The target is a SPOR domain-containing protein from Acidobacteriota.

Target sequence: MLILQSETKFANGRYPSRIVLRQVKSSLYATHIKIMPPDAEPYFILGCYFSKLEEAKANFRKRCEEIGVSTEPDVIFGQNAN

Starting antibody Fv, with heavy (HC) and light (LC) chains each numbered sequentially: VH: EVQLVESGGGLVQPGGSLRLSCAASGFTLSNSVMHWVRQAPGKGLEWVASILGLLGLTYYADSVKGRFTISADTSKNTAYLQMNSLRAEDTAVYYCARDEVRGGFEEGLGYWGQGTLVTVSS VL: DIQMTQSPSSLSASVGDRVTITCRASQSIYDNLAWYQQKPGKAPKLLIYSADSLESGVPSRFSGSRSGTDFTLTISSLQPEDFATYYCQQIQGSPWTFGEGTKVEIK

A model of the two together, with the target as the first chain:
Amino acid sequence: MLILQSETKFANGRYPSRIVLRQVKSSLYATHIKIMPPDAEPYFILGCYFSKLEEAKANFRKRCEEIGVSTEPDVIFGQNAN
Amino acid sequence: EVQLVESGGGLVQPGGSLRLSCAASGFTLSNSVMHWVRQAPGKGLEWVASILGLLGLTYYADSVKGRFTISADTSKNTAYLQMNSLRAEDTAVYYCARDEVRGGFEEGLGYWGQGTLVTVSS
Amino acid sequence: DIQMTQSPSSLSASVGDRVTITCRASQSIYDNLAWYQQKPGKAPKLLIYSADSLESGVPSRFSGSRSGTDFTLTISSLQPEDFATYYCQQIQGSPWTFGEGTKVEIK
């Protein structure tokens, strides 16, 4: 279940990417980098895992800062991974 | 059809430098996390460095920080490990490796090169 | 940093034996653990990912399991080609630490 995602980072000649925070299961949260090839299914790399949502949110913000993106506004909780 | 080929190993004196290469084929290297893993003679595996070229993200083991630099050249589909201030304890076979994607996630090093030997003689 | 304590460091076994190798993580890594097999002079080969998922082409006599921070690789009936060194690796995040390895030798 998607909780947060960053704006998409675009780079010339490279796949678009974004930071995502997901609930994997009850009491398990993960942040990942989502890679979005134009002609294939997206894939997720460099996961970080947390038992507490607030720790995952802090990590999400840190990772967004690391790659220079902001949180995307008005993400519909639990309904859209993109 | 994924292949990884390391090169650039050899004999070097302490304090010297070497540059290792990992030539990739069958995929675009910069879109995956690439790893260097080393193995000292008769010893276990040790993770050394990683790069996601797409985002300029790099990671280093504490034992090599400040001495080694990982990079990638998209035009050559090749990752590099620049090794400076080499020490006897850096003597090892150096492998490059890539995670395999399963169910949309990279989970475990499914692709490895053959390794290249670096010998730092004191 | 996450330390991976692997045991035993070596063991001797006969063909047909059940072999069990363990790794313990110094903190929770959930299911983020991989197992590798390495034969002399060769690169490691991935056997198990996500603690208990078998890599394609790996024989079903290999299995992985988790209990908390304790992880087990089991070979249900050892074959001649299974004499090798086995490593665990936590894949939770950087630094991606390996266990010290377990050498499985023929008795």
């Amino acid at each position: 279940m998607l909780i947060l995602q960053s704006e998409t980072k675009f780079a010339n000649g490279r796949y678009p990417s974004r930071i995502v925070l997901r609930q994997v299961k009850s009491s398990l949260y993960a942040t990942h980098i989502k890679i979005m090839p134009p002609d294939a299914e997206p894939y997720f790399i460099l996961g970080c895992y947390f038992s507490k949502l607030e720790e995952a949110k802090a990590n999400f913000r840190k990772r967004c800062e690391e790659i220079g993106v902001s949180t995307e506004p008005d993400v519909i909780f639990g309904q859209n991974a993109n | 059809e994924v292949q990884l080929v390391e090169s650039g190993g050899g004999l070097v004196q302490p304090g010297g430098s070497l540059r290792l290469s990992c030539a990739a084929s069958g995929f675009t290297l910069s879109n995956s996390v690439m790893h260097w893993v080393r193995q000292a003679p008769g010893k276990g595996l040790e993770w050394v460095a990683s790069i996601l070229g797409l985002l300029g993200l790099t990671y280093y083991a504490d034992s090599v920080k400040g001495r080694f630099t990982i990079s990638a050249d998209t035009s050559k589909n090749t990752a590099y490990l620049q090794m400076n201030s080499l020490r006897a304890e850096d003597t090892a076979v150096y492998y490059c490796a890539r995670d395999e994607v399963r169910g949309g996630f990279e989970e475990g090093l499914g692709y490895w090169g053959q390794g290249t030997l670096v010998t730092v003689s004191s | 940093d996450i330390q991976m304590t692997q045991s035993p460091s070596s063991l001797s076994a006969s063909v047909g034996d059940r072999v069990t190798i363990t790794c313990r993580a110094s903190q929770s890594i959930y299911d983020n653990l991989a197992w590798y097999q390495q034969k002399p002079g060769k690169a490691p080969k991935l056997l198990i990912y996500s603690a208990d998922s078998l890599e394609s082409g790996v024989p079903s006599r290999f299995s992985g399991s988790r209990s908390g921070t304790d992880f087990t690789l089991t070979i249900s009936s050892l074959q001649p080609e299974d004499f090798a060194t086995y490593y665990c690796q936590q894949i939770q995040g950087s630094p991606w630490t390996f266990g010290e390895g377990t050498k499985v030798e023929i008795k």

Every structure and binding effect described here is computed, not measured.

The first mutant changes HC leucine 54 to lysine, LC tyrosine 30 to valine and LC glutamine 92 to isoleucine. Predicted binding is greatly reduced, and no reliable pose emerges. HC Leu54 lies against target Arg14, Tyr15 and Ile35, where lysine may meet charge repulsion. Both original LC residues rest on target Tyr49. The starting design remains the current lead.

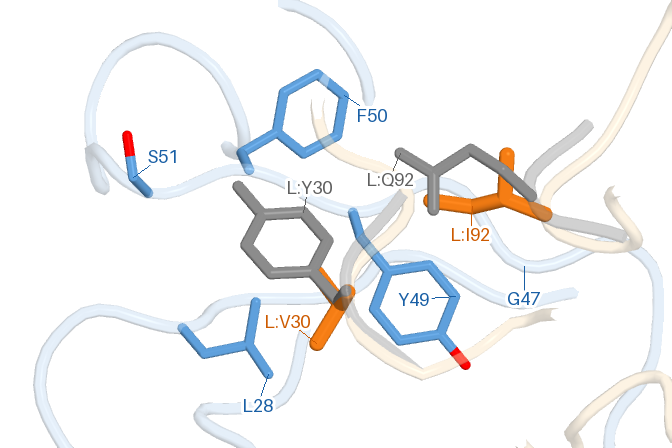
LC tyrosine 30 to valine and glutamine 92 to isoleucine, overlaid on the earlier pose near target Leu28 and Tyr49, with old side chains gray, new ones orange and target residues blue. Dashes in these pictures mark polar contacts in a single prediction; some don't hold up in repeat predictions, and the text doesn't count them.

Changing HC leucine 54 to asparagine and HC glycine 108 to alanine is predicted to strengthen binding. In CDR-H2, Asn54 keeps the backbone hydrogen bond to target Arg14 and trades hydrophobic packing for hydrogen bonds to target Ser17 and the Tyr15 backbone. HC Leu52 also gains target Ile33. Ala108 makes no lasting contact, so the amide is the likelier, though unproven, cause. This becomes the current lead.

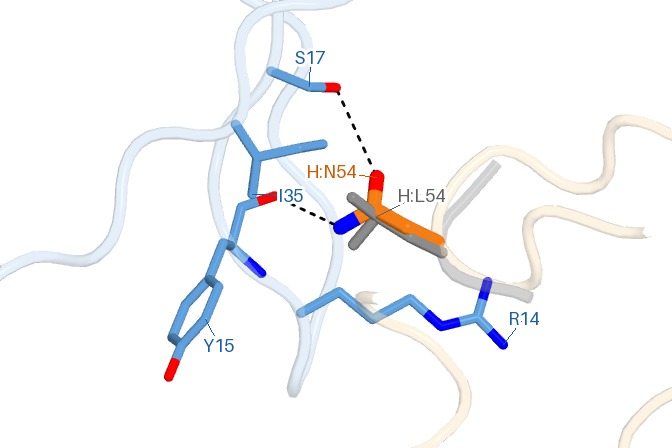
HC leucine 54 to asparagine, with target Arg14, Tyr15, Ser17 and Ile35.

With HC asparagine 31 to alanine, LC tyrosine 30 to isoleucine and LC glutamine 92 to leucine, predicted affinity is lower. HC Ala31 preserves the contacts with target Tyr15 and Tyr43. The aliphatic LC replacements still pack but lose hydrogen bonds to the target backbone at Ser51 and Tyr49, which may explain the decline.

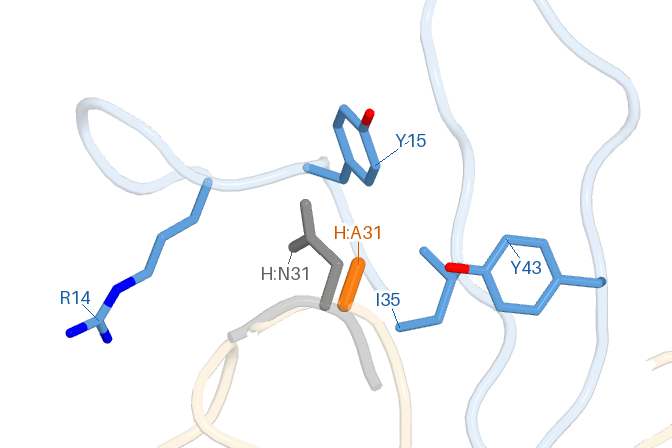
HC asparagine 31 to alanine, with target Tyr15 and Tyr43.

Pairing HC methionine 34 to isoleucine with LC glutamine 92 to aspartate is computed to be favorable. The contacts do not show why: HC residue 34 has no steady hold on the target in either form, and LC Asp92 only grazes target Gly47, Cys48 and Tyr49, giving up glutamine's hydrogen bond. Both edits enter the current lead.

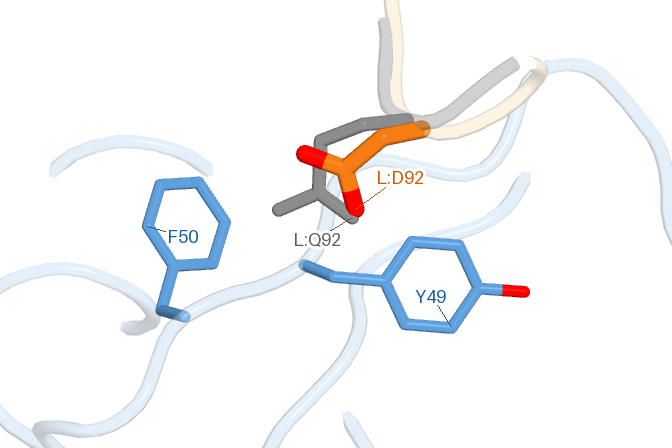
LC glutamine 92 to aspartate, with target Tyr49 and Phe50.

A mutant with HC leucine 55 to tyrosine and LC aspartate 92 to phenylalanine is predicted to bind far more weakly and lacks a dependable pose. HC Leu55 nestles among target Lys9, Ser17, Ile33 and Ile67, a site that may not accommodate a ring, though the LC edit could also contribute.

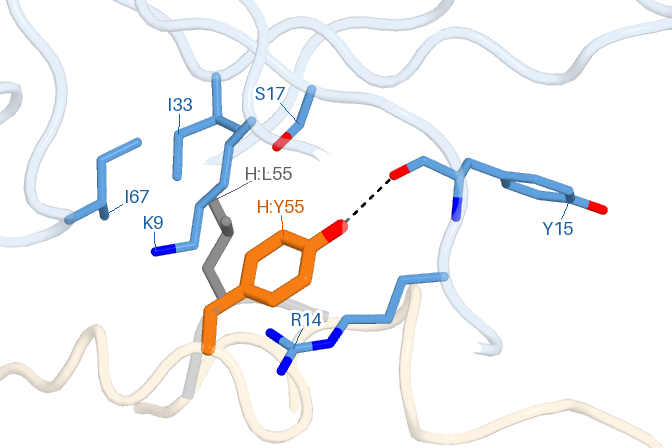
HC leucine 55 to tyrosine, with target Lys9, Ser17, Ile33 and Ile67.

For HC leucine 52 to methionine plus HC leucine 55 to valine, predicted affinity is much lower, with the pose uncertain. The two leucines cover a hydrophobic patch of target Ile33, Ile45, Leu46 and Ile67. Flexible methionine and shorter valine are also nonpolar, so shape probably matters here.

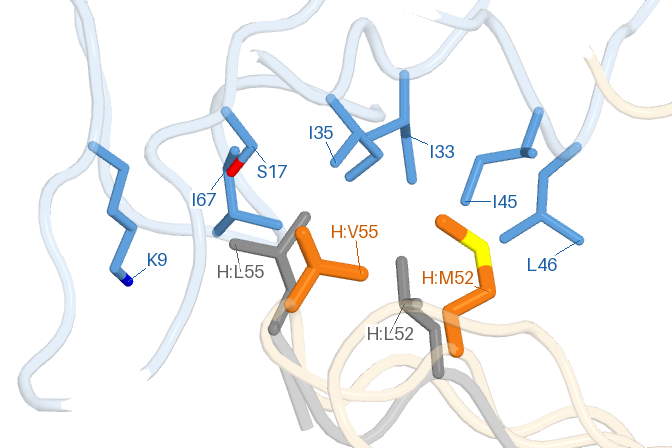
HC leucine 52 to methionine and leucine 55 to valine, overlaid on the earlier pose near target Ile33, Ile45, Leu46 and Ile67.

In CDR-H3, HC glycine 104 to tryptophan and HC phenylalanine 105 to threonine are together predicted to weaken binding sharply. Trp104 keeps the backbone hydrogen bond with target Phe44 and adds packing on it and on Arg22. Thr105 still touches target His32 and Phe44 but loses Arg22. The new ring apparently cannot stand in for the old one.

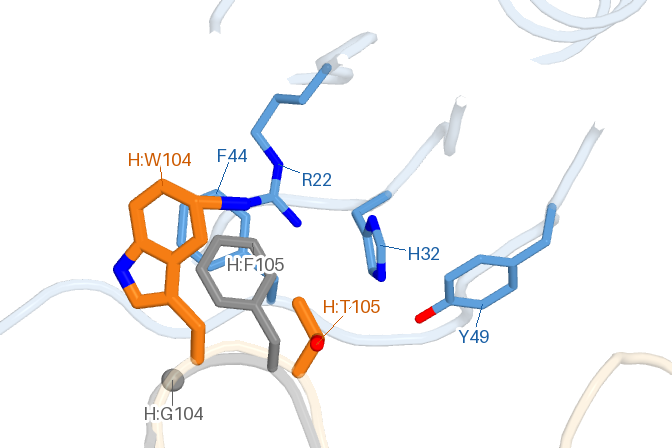
HC glycine 104 to tryptophan and phenylalanine 105 to threonine, with target Arg22, His32 and Phe44.

Combining HC leucine 55 to isoleucine, HC phenylalanine 105 to tyrosine and LC tyrosine 30 to asparagine is computed to be strongly unfavorable. HC Tyr105 retains its neighbors, while HC Ile55 loses target Ser17. LC Asn30 keeps target Leu28 but loses Tyr49 and the bond to Ser51, suggesting that the larger ring's reach matters.

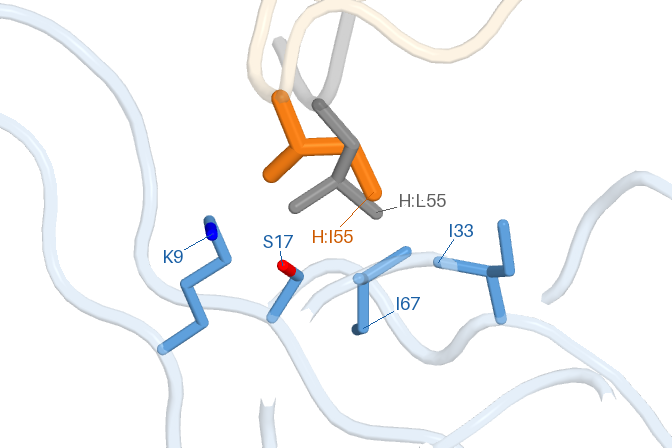
HC leucine 55 to isoleucine, with target Lys9, Ser17, Ile33 and Ile67.

After HC asparagine 54 to serine and HC tyrosine 59 to alanine, predicted binding is greatly reduced, and the antibody cannot be placed with confidence. Serine may be too short to bridge target Tyr15 and Ser17, and alanine removes the ring that rests on target Leu46.

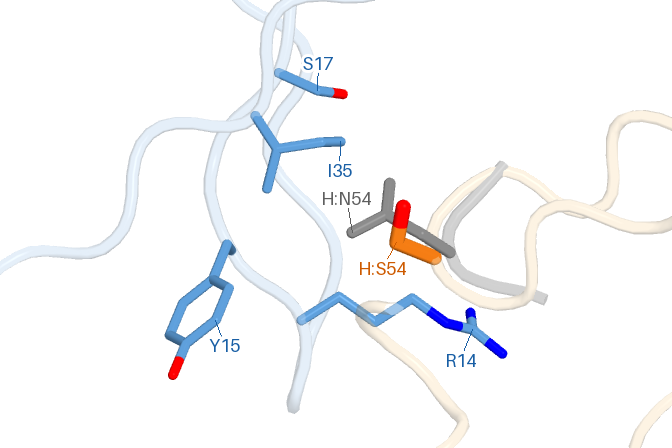
HC asparagine 54 to serine, with target Arg14, Tyr15 and Ser17.

The mutant carrying HC asparagine 54 to tyrosine and HC phenylalanine 105 to tyrosine is predicted to bind more weakly. Tyr105 again keeps its contacts. Tyr54 bonds to target Arg14 and Ser17 and reaches Ile35, but both HC residues 54 and 31 lose their bonds to the target's Tyr15 backbone. HC Leu52 and Leu55 also shed packing, as though the ring displaces its neighbors.

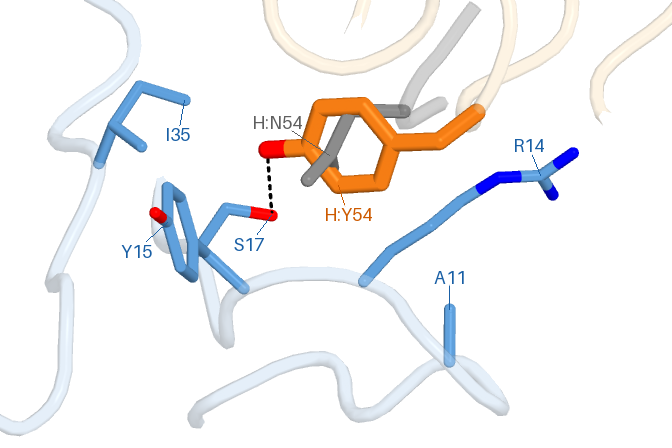
HC asparagine 54 to tyrosine, with target Arg14, Tyr15, Ser17 and Ile35.

Predicted affinity with HC asparagine 31 to tyrosine and HC asparagine 54 to phenylalanine is much lower. Tyr31 keeps its hydrogen bonds and adds contact with target Arg14. Phe54 lies against target Ser17 and Ile35 but forms none of asparagine's hydrogen bonds, and HC Leu52 and Leu55 again lose packing. This suggests that position 54 benefits from a polar group.

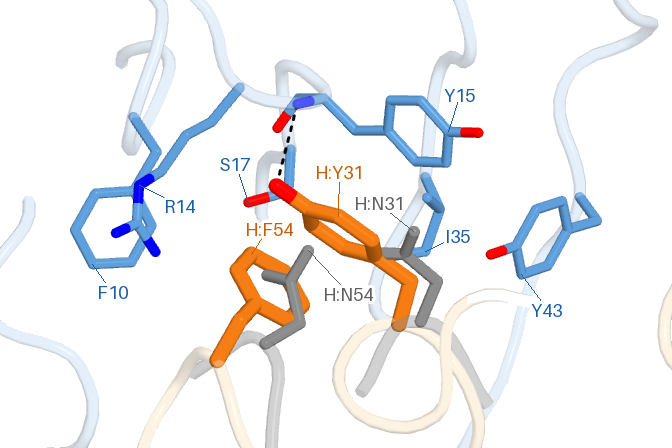
HC asparagine 31 to tyrosine and asparagine 54 to phenylalanine, with target Arg14, Tyr15, Ser17 and Ile35.

With HC glycine 53 to alanine, LC aspartate 31 to lysine and LC isoleucine 91 to glutamine, predicted binding is improved. HC Ala53 makes a backbone hydrogen bond to target Arg14, which glycine only brushes in the preceding lead. LC residue 31 loses its faint contact with target Lys25, and LC Gln91 just reaches target Gly47. Nearby, LC Tyr30 gains target Val24 but loses its Ser51 bond, and LC Asp92 bonds to the target's Tyr49 backbone. HC Leu52 releases target Leu46. The benefit may come from subtle reseating, with no single edit isolated. All three join the current lead.

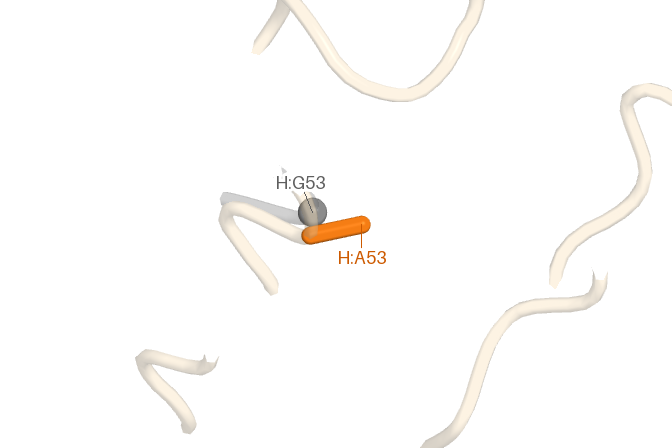
HC glycine 53 to alanine, with no target residue close enough to draw.

Introducing HC serine 30 to aspartate, HC leucine 55 to isoleucine and LC tyrosine 30 to asparagine is predicted to weaken binding greatly, leaving no trustworthy pose. HC Ser30 only skims target Arg14. The other two edits repeat an earlier unfavorable pairing and probably disturb packing around target Ile33 and Tyr49.

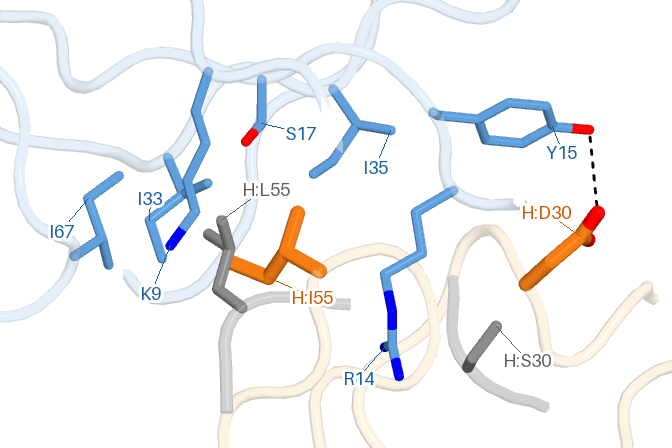
HC serine 30 to aspartate and leucine 55 to isoleucine, with target Arg14, Ile33 and Ile67.

HC glycine 104 to phenylalanine with LC tyrosine 30 to leucine is computed to be highly unfavorable. HC Phe104 loses the backbone bond with target Phe44 and takes over Arg22 and His32, while HC Phe105 shifts away to target Leu28 and Tyr49. LC Leu30 makes only glancing contact. Glycine's lack of a side chain may be what keeps CDR-H3 aligned.

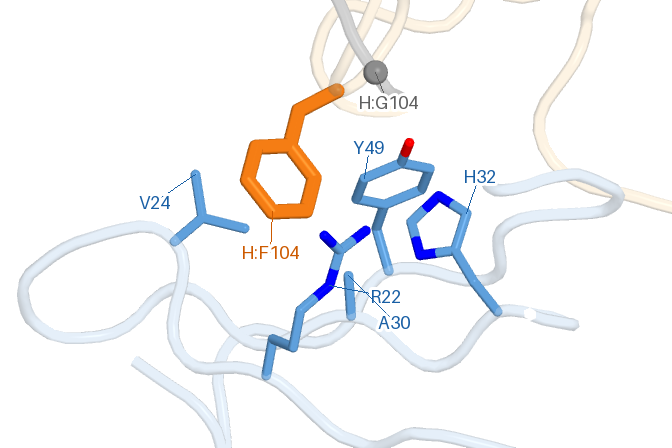
HC glycine 104 to phenylalanine, with the old binder overlaid on the new pose near target Arg22, His32 and Tyr49.

Given HC tyrosine 59 to arginine and LC asparagine 32 to serine, the antibody is predicted to bind much more weakly. HC Arg59 exchanges packing on target Leu46 for a salt bridge to Glu66. LC Ser32 scarcely reaches target Tyr49, LC Asp92 stops packing there, and LC Tyr30 loses target Val24. The ion pair seemingly cannot repay this lost packing.

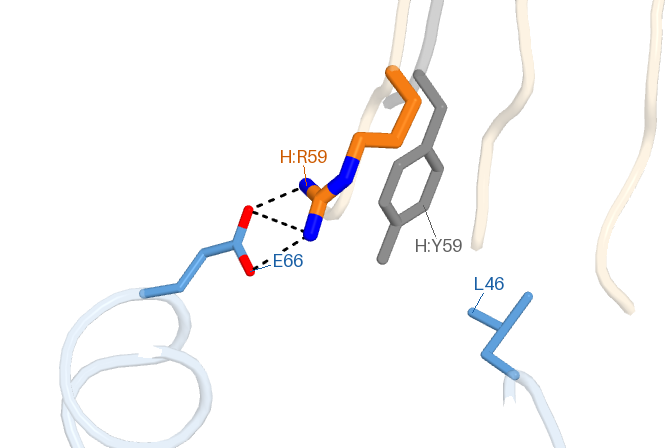
HC tyrosine 59 to arginine, with target Leu46 and Glu66.

When HC asparagine 31 to phenylalanine accompanies HC leucine 55 to asparagine, predicted binding is greatly reduced and the pose is unresolved. Phenylalanine lacks a side-chain partner for the target's Tyr15 backbone, while Asn55 would bring a polar amide against target Ile33 and Ile67.

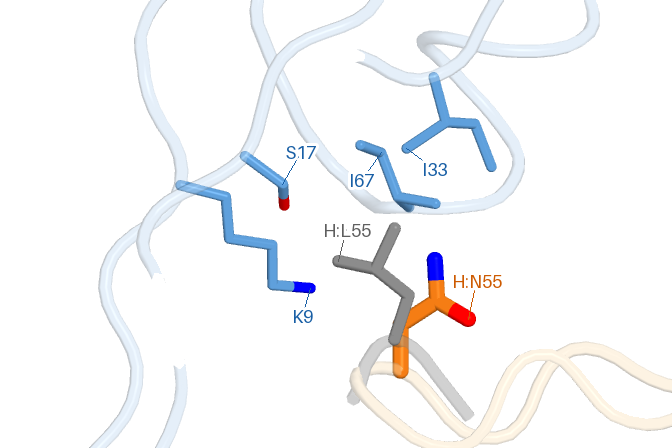
HC leucine 55 to asparagine, overlaid on the earlier pose near target Lys9, Ile33 and Ile67.

With HC serine 30 to aspartate, HC alanine 53 to tryptophan and HC glutamate 107 to tyrosine, predicted affinity is far lower, without a credible pose. Glu107 packs on target Ile45 and bonds to the backbone of Leu46 and Gly47, which tyrosine is unlikely to reproduce. Tryptophan may also crowd CDR-H2 near target Arg14.

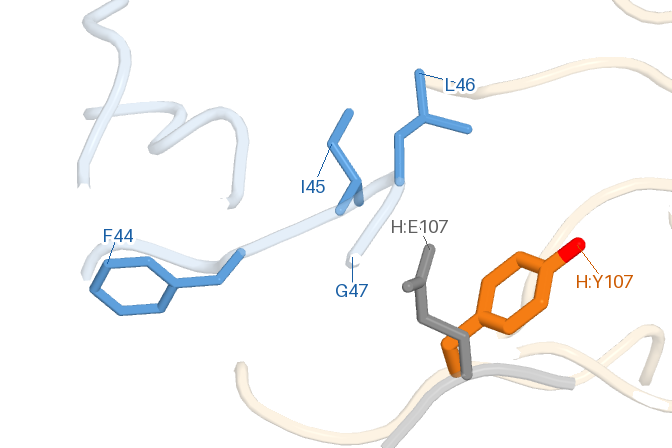
HC glutamate 107 to tyrosine, overlaid on the earlier pose near target Ile45, Leu46 and Gly47.

The best design is the current lead, carrying HC Ile34, Ala53, Asn54 and Ala108 with LC Lys31, Gln91 and Asp92. Its interface is confidently modelled, and its predicted affinity is much higher than the starting design's.

Final sequence: VH: EVQLVESGGGLVQPGGSLRLSCAASGFTLSNSVIHWVRQAPGKGLEWVASILANLGLTYYADSVKGRFTISADTSKNTAYLQMNSLRAEDTAVYYCARDEVRGGFEEALGYWGQGTLVTVSS VL: DIQMTQSPSSLSASVGDRVTITCRASQSIYKNLAWYQQKPGKAPKLLIYSADSLESGVPSRFSGSRSGTDFTLTISSLQPEDFATYYCQQQDGSPWTFGEGTKVEIK

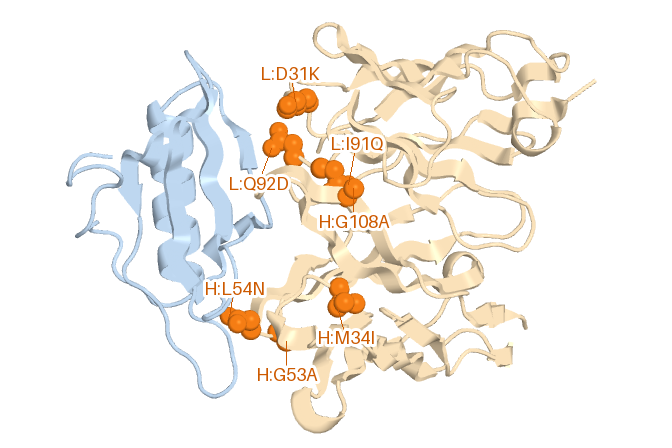
The final complex, with the target pale blue, the binder pale orange and side chains that differ from the start as orange spheres.

Although edits were never tested singly, the predictions favor a consistent arrangement. The target's Arg14 and Tyr15 loop suits compact hydrogen-bonding partners: asparagines at HC 31 and 54, with a small residue at HC 53. The hydrophobic patch of target Ile33, Ile45, Leu46 and Ile67 suits HC Val33, Leu52, Leu55, Leu57 and Tyr59, along with LC Trp96. Along target Phe44 to Gly47, the predictions favor HC Gly104 for backbone pairing, Phe105 for aromatic packing and Glu107 for hydrogen bonds to the target backbone. Around target Tyr49, they favor a tyrosine ring at LC 30 and polar residues at LC 32 and 92.

They disfavor mutants that put bulky rings at HC 53, 54 or 104, replace HC Leu55 even conservatively, shrink LC Tyr30, or trade packing on target Leu46 for a salt bridge.